# Side-chain swaps in a nanobody against a Fido domain-containing protein

The target is a Fido domain-containing protein from Candidatus Uhrbacteria.

Target sequence: MSNLWYPNFEELNEWVEFLQKDVVGTIFLPPNLNQTWITCMLRCFQLTAIHPDGQDLFQTAARLFYKIVKNHVLVDGNKRSAVICTFYFFIENHQYLLIPPEEMYLLAIEIASSPGSEFMDVMIQNLSEVFQKNTKFSL

Starting nanobody, numbered sequentially along the chain: QVQLVESGGGLVQAGDSLRLSCAASGRTYLILMLGWFRQAPGKERERVASIRWSGGRTDYADSVKGRFTISRDNAKRTLYLQMNTLKPEDTAVYYCAAAAIGGGEYWGQGTQVTVSS

Predicted complex (target, then binder):
């Protein structure tokens, strides 16, 4: 299939409800998984979907990850939100991201501390290549 | 890490129904997707059905569409496979499997389903 899947509001709410039921492993869960979180993430997915590369899985995932981290779309938890949304985005698009969440978080730290938006395209391209090398088709 | 345990297999006659269960334990918050696979003697393992654990979206192999239903109970952390109108061709060891955040793949021990003519 050439068309990428993107979550709608209801699907993001299902992620929130699922994640809130499990208190174990909270270190990589974003805080305040609430309606504001859903609205912010939905906006990020929608803006990413309309980008010219929005049907390229790896470019899209990289752009999503970068934008959530760099644009400070939330008061708190942007890095963890980027990590979780990226894992779910890949699996919903039939790809299995093999990068441990701790390493994904280190990538998010690197993005957060990177120079301003003039390096965005290079950062997104590099991240896309990292994702492409570390995925396989899902079960 | 995640542990998966199947149950509910057995010997039945063609046309009968069976319900398989898969209990998940451990760090189940890591699970992204679960599925049922089967392997008949001398054949390769094949996917029967899968479900997105958080959102409930499902996929089925063509050979079982309309006869088998995958479902989940998040509160019990249990995956189900309802198998109706069983055929001798459905005879296999059925496995529960999970794909987890960070690349973990977990498999159960398998449960035998035998469908006699």
């Amino acid at each position: 299939m050439s068309n990428l899947w993107y979550p709608n509001f209801e699907e993001l709410n299902e992620w929130v409800e699922f994640l809130q039921k499990d208190v174990v492993g909270t270190i990589f869960l974003p805080p305040n998984l609430n309606q504001t979180w859903i609205t912010c993430m939905l906006r990020c997915f929608q803006l990413t979907a309309i980008h010219p590369d929005g049907q390229d899985l790896f470019q899209t995932a990289a752009r999503l990850f970068y934008k959530i981290v760099k644009n400070h779309v939330l008061v708190d938890g942007n890095k963890r939100s980027a990590v979780i949304c990226t894992f779910y985005f890949f699996i919903e698009n039939h790809q299995y991201l093999l990068i441990p969440p701790e390493e994904m978080y280190l990538l998010a730290i690197e993005i957060a501390s990177s120079p301003g938006s003039e390096f965005m395209d290079v950062m997104i391209q590099n991240l896309s290549e990292v994702f492409q090398k570390n995925t396989k088709f899902s079960l | 890490q995640v542990q998966l345990v199947e149950s509910g297999g057995g010997l039945v006659q063609a046309g009968d129904s069976l319900r398989l269960s898969c209990a998940a334990s451990g760090r189940t918050y890591l699970i992204l997707m679960l599925g049922w696979f089967r392997q008949a003697p001398g054949k390769e393992r094949e996917r029967v059905a899968s479900i997105r654990w958080s959102g409930g979206r499902t996929d089925y192999a063509d050979s079982v569409k309309g006869r088998f239903t995958i479902s989940r109970d998040n509160a019990k952390r249990t995956l189900y496979l309802q198998m109706n109108t069983l055929k001798p061709e459905d005879t296999a060891v059925y496995y529960c499997a999970a794909a987890a955040i960070g690349g973990g793949e977990y498999w159960g021990q398998g449960t035998q389903v035998t469908v006699s003519s």

All structures and binding effects described here are inferred by computation rather than observed in experiments.

## Leu32Asn

In the starting design, the first incumbent, CDR1 residue Leu32 rests against target Tyr88, Ile91 and Tyr96. Leu32Asn, when placed in the incumbent, shifts predicted binding very unfavorably. The mutant cannot be placed reliably on the target, probably because a polar amide suits this hydrophobic patch poorly.

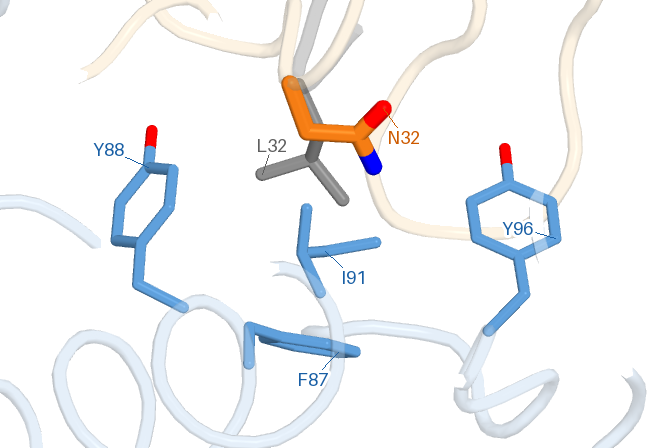
Leu32Asn, with the old side chain gray, the new one orange, and target Phe87, Tyr88, Ile91 and Tyr96 blue. Here and below, any dashes link polar atoms that lie close in one sampled model; only those that persist from model to model count as bonds in the text.

## Arg52Ile

Arg52 in CDR2 forms a salt bridge with target Glu92 and hydrogen bonds to target His94 and the Ile91 backbone. In mutant Arg52Ile, predicted binding is roughly preserved, and the incumbent stays. Isoleucine lies against target Ile91 and Glu92, while framework Asn74 reaches target Phe18. This packing may offset the lost polar bonds.

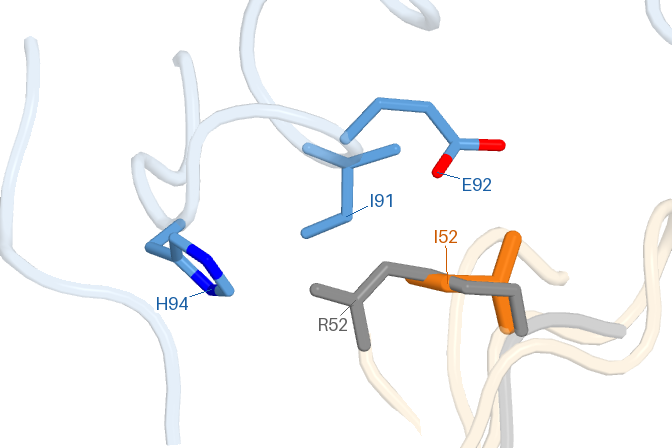
Arg52Ile beside target Ile91, Glu92 and His94.

## Leu32Val + Trp53Tyr

Binder Leu32 contacts target Tyr88, Ile91 and Tyr96, and Trp53 in CDR2 leans on target Phe18. The paired swaps seem to hurt modelled binding severely. No dependable bound structure emerges. Both replacements are smaller and may leave hydrophobic surface uncovered, but their effects cannot be separated.

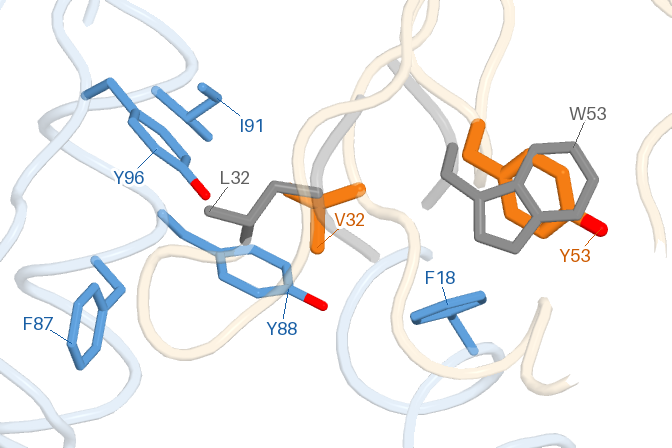
Leu32Val + Trp53Tyr with target Phe18, Phe87, Tyr88, Ile91 and Tyr96.

## Gly55Tyr + Ala98Tyr

Gly55 in CDR2 only grazes target Glu14, as Ala98 in CDR3 does target Leu139. Placed in the incumbent, the two tyrosines shift computed binding sharply for the worse. The binding geometry becomes uncertain. One or both sites may lack room for an aromatic ring.

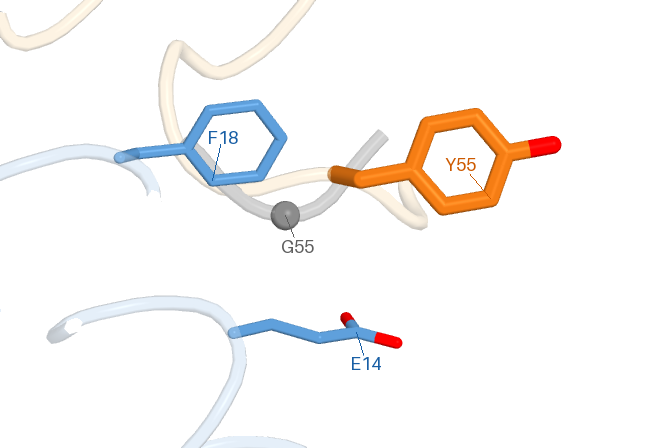
Gly55Tyr near target Glu14 and Phe18.

## Leu32Phe + Trp53Tyr

This mutant enlarges binder Leu32, which meets target Tyr88, Ile91 and Tyr96, and again replaces binder Trp53 beside target Phe18. Predicted binding is greatly diminished, with no trustworthy arrangement to inspect. Phenylalanine may crowd a site that fits leucine, although Trp53Tyr could account for the losses in both mutants that carry it.

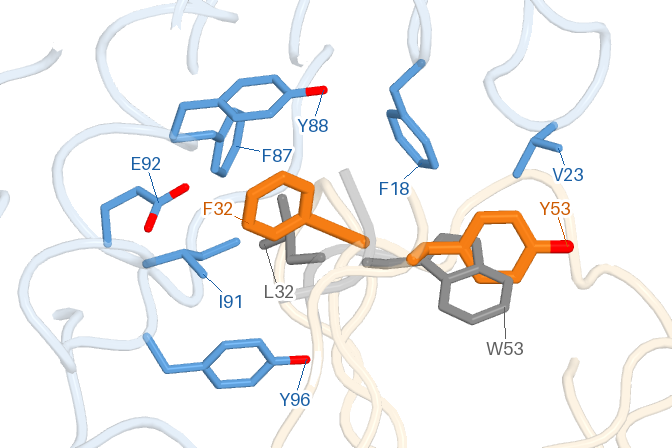
Leu32Phe + Trp53Tyr among target residues including Phe18, Tyr88, Ile91 and Tyr96.

## Arg52Asn

Asparagine replaces binder Arg52, the partner of target Ile91, Glu92 and His94. The swap seems to hurt predicted binding, and the new contacts remain unresolved. Since isoleucine is tolerated, lost charge alone is an unlikely cause. Asparagine may be too short to keep arginine's bonds and too polar to compensate through packing.

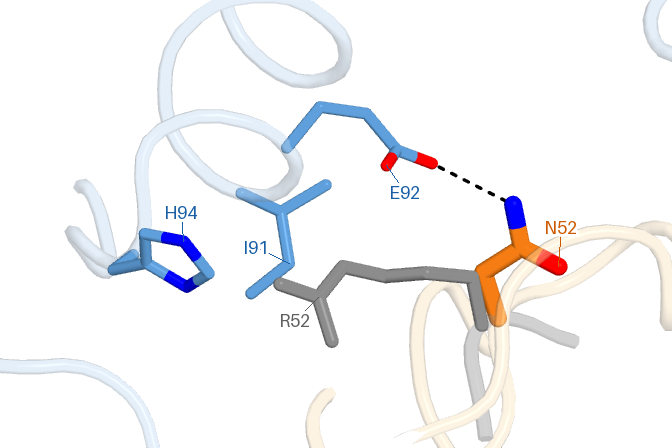
Arg52Asn with target Ile91, Glu92 and His94.

## Ile31Leu + Ala100Tyr

Ile31 in CDR1 brushes target Phe18, and Ala100 in CDR3 hydrogen-bonds through its backbone to target Tyr96. Together, the swaps leave expected binding about where it was, and neither is retained.

Both contacts persist, consistent with neither side chain contributing much. Binder Leu30 gains packing with target Leu19 and Val23, and binder Trp53 bonds to target Asp22. Meanwhile, binder Tyr29 and Glu105 lose packing with target Asp22 and Tyr96, respectively.

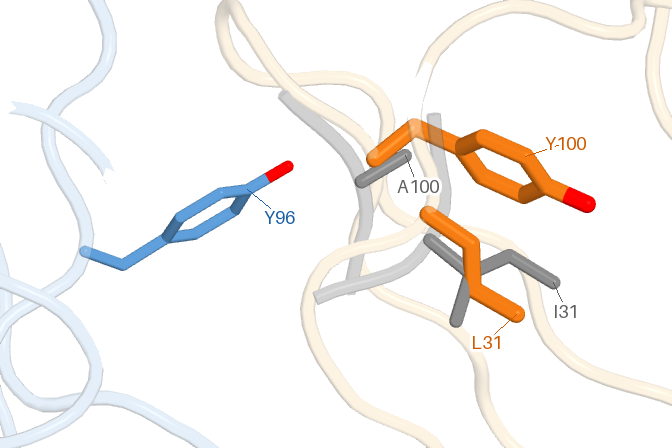
Ile31Leu + Ala100Tyr, shown with target Tyr96.

## Met33Leu

Met33 in CDR1 touches target Ile91 and the terminal residues Ser138 and Leu139. In mutant Met33Leu, predicted binding is enhanced, making it the incumbent. Leucine keeps the contacts with target Ile91 and Leu139 while giving up Ser138, and framework Asn74 meets target Phe18. The less flexible hydrophobic side chain may be cheaper to hold in place.

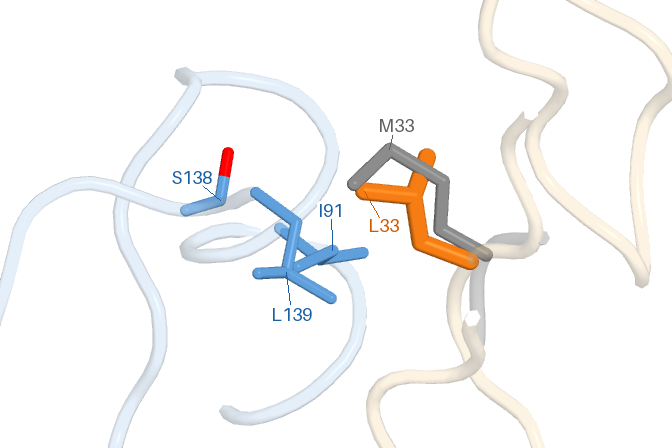
Met33Leu beside target Ile91, Ser138 and Leu139.

## Leu33Gly

Binder Leu33, now seated against target Ile91 and Leu139, becomes glycine. This appears to hurt computed binding badly, and no convincing complex results. Removing the side chain probably leaves a gap at the interface and may also loosen CDR1.

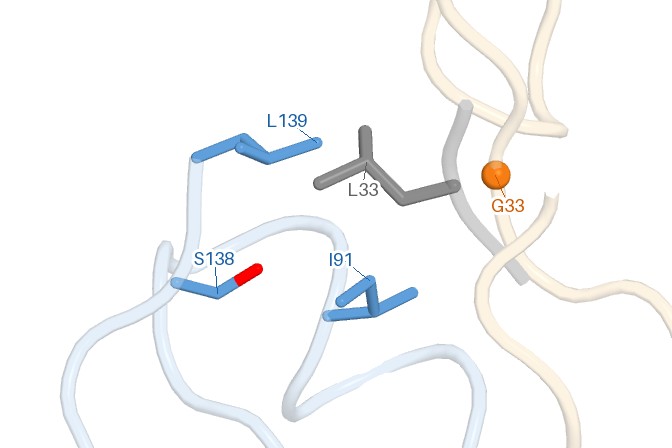
Leu33Gly with target Ile91, Ser138 and Leu139.

## Leu33Val + Ile101Arg

Binder Leu33 contacts target Ile91 and Leu139, while Ile101 in CDR3 sits against target Phe87 and Pro101. Introduced into the incumbent, these swaps cause a large unfavorable shift in predicted binding. The nanobody's placement is unreliable. Arginine may bring a charge into nonpolar surroundings, and valine may lack leucine's reach, but neither is tested alone.

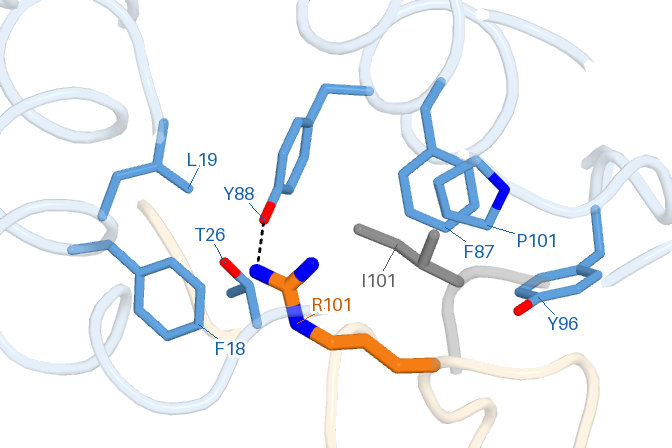
Ile101Arg among target residues including Phe87, Tyr88, Tyr96 and Pro101.

## Leu33Gln + Ile101Met

The same binder residues change again: Leu33, against target Ile91 and Leu139, and Ile101, against target Phe87 and Pro101. This mutant's modelled binding is enhanced, and both swaps carry forward.

Binder Gln33 keeps leucine's packing partners and adds a hydrogen bond to the target Leu139 backbone. Binder Met101 retains isoleucine's partners and extends to target Ile84 and Tyr88. The gain could come from the added bond, the broader hydrophobic contact, or both.

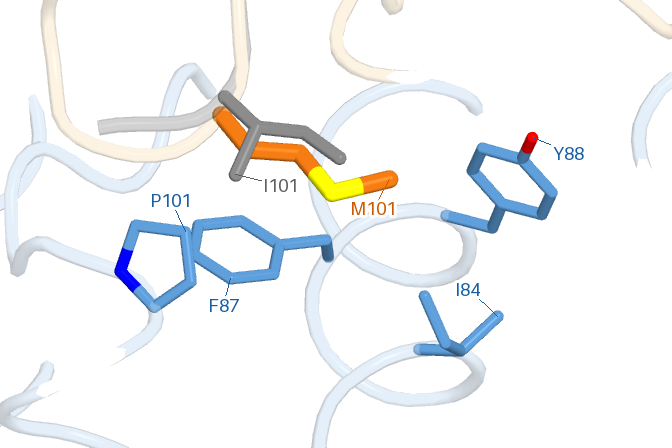
Ile101Met with target Ile84, Phe87, Tyr88 and Pro101.

## Tyr29Ser

In the incumbent, CDR1 residue Tyr29 lies against the target's Leu29. Tyr29Ser seems to matter little for predicted binding and is not adopted. Serine instead contacts target Asp22 and hydrogen-bonds to it through the binder backbone, suggesting that the aromatic ring is dispensable.

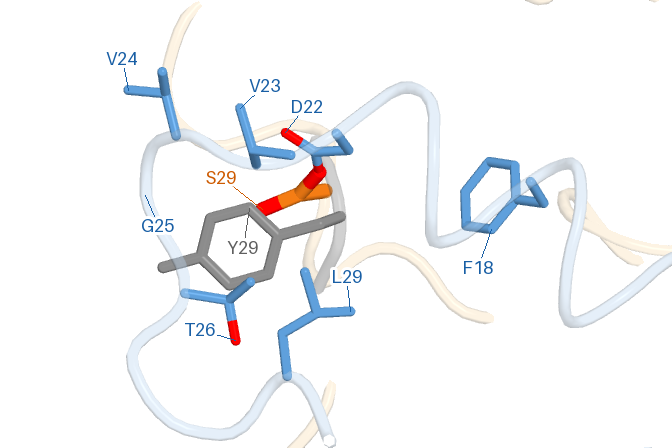
Tyr29Ser with target residues including Asp22, Thr26 and Leu29.

## Tyr29His + Arg52Tyr

Binder Tyr29 touches target Leu29, and binder Arg52 engages target Ile91, Glu92 and His94. This pair, placed in the incumbent, shifts expected binding unfavorably.

Binder His29 contacts target Asp22 and Thr26, bonding to Asp22 through its own backbone. Binder Tyr52 preserves arginine's hydrogen bonds and packing but lacks the salt bridge, and binder Met101 loses its packing with target Pro101. These losses may contribute, although Arg52Ile forfeits the same bridge without evident cost, so the cause remains unsettled.

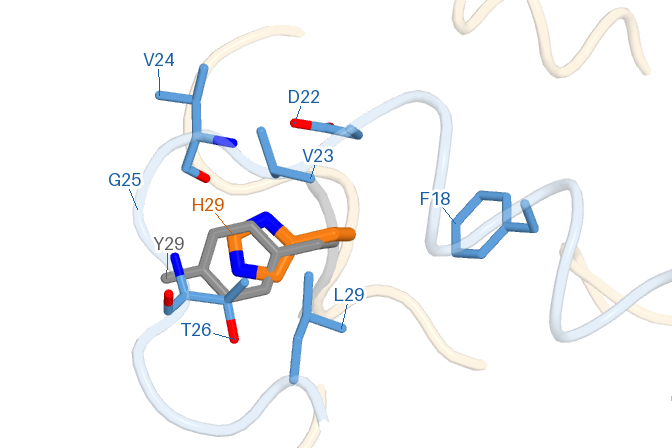
Tyr29His with target residues including Asp22, Thr26 and Leu29.

## Gly102Arg + Gly103Arg

In CDR3, Gly102 skims target Phe87 and the stretch from Leu97 to Pro101, while the backbone of binder Gly103 bonds to target Tyr96. In the double mutant, predicted binding is strongly diminished.

Binder Arg102 keeps only a glancing contact with target Pro101, and binder Arg103 finds no consistent partner. Binder Arg52 also loses its bond to the target Ile91 backbone. The small, flexible glycines probably let the loop lie close to the target strand.

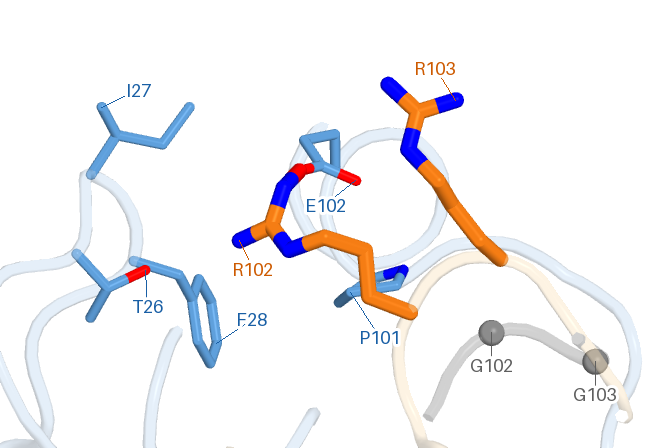
Gly102Arg + Gly103Arg, with the old binder overlaid on the new pose, near target Thr26, Ile27, Phe28, Pro101 and Glu102.

## Ser50Asn + Ala99Val

Ser50 in CDR2 scarcely reaches target Leu139, and Ala99 in CDR3 contacts target Tyr96 and Leu139. The combination seems to help predicted binding and joins the incumbent.

Binder Asn50 hydrogen-bonds to the target Leu139 backbone, while binder Val99 presents more bulk to alanine's former partners. Binder Gly102 gains a backbone-to-backbone bond with target Leu97, and binder Glu105 bonds to target Tyr96. In exchange, target Tyr96 loses its packing with binder Leu32 and its bond to binder Ala100, and binder Gln33 no longer rests on target Leu139. The new bonds and fuller packing plausibly outweigh these losses, but neither swap can be credited alone.

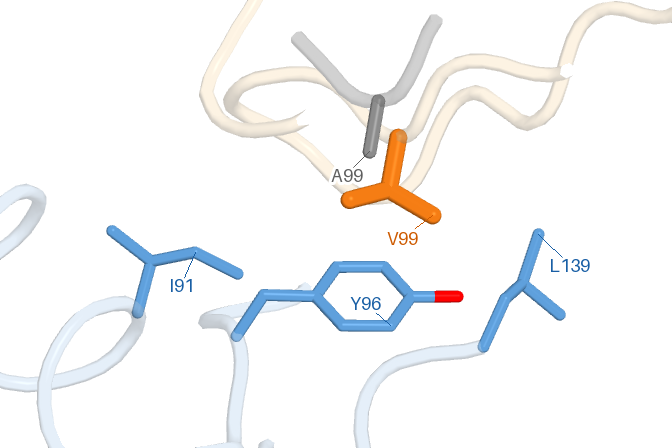
Ala99Val with target Ile91, Tyr96 and Leu139.

## Met33Gln + Ser50Asn + Ala99Val + Ile101Met

The best design overall carries these four swaps, and its predicted binding is far better than that of the starting nanobody. Its interface is modelled with confidence.

Final sequence: QVQLVESGGGLVQAGDSLRLSCAASGRTYLILQLGWFRQAPGKERERVANIRWSGGRTDYADSVKGRFTISRDNAKRTLYLQMNTLKPEDTAVYYCAAVAMGGGEYWGQGTQVTVSS

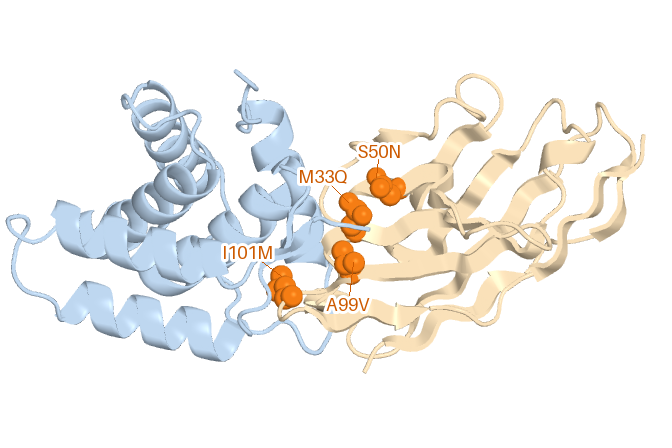
The final complex, with the target pale blue, the binder pale orange, and side chains that differ from the start as orange spheres.

The predictions favor a binder that covers the helical patch of target Phe87, Tyr88 and Ile91 with nonpolar side chains, here Leu32 and Met101, and keeps Trp53 against target Phe18. Near target Ile91 and Leu139, binder position 33 appears to need a substantial side chain: leucine, or glutamine when accompanied by Met101. Binder Asn50 and Val99 are favored as a pair, offering target Leu139 a hydrogen bond and compact packing. Binder Arg52 complements target Glu92, although isoleucine serves about as well, and binder position 29 tolerates serine.

The same predictions argue against glycine at binder position 33 and asparagine at 32 or 52. On the less direct evidence of paired swaps, they also discourage arginine at 101, tyrosines at 55 and 98, and arginines in place of Gly102 and Gly103, where CDR3 runs alongside the target strand.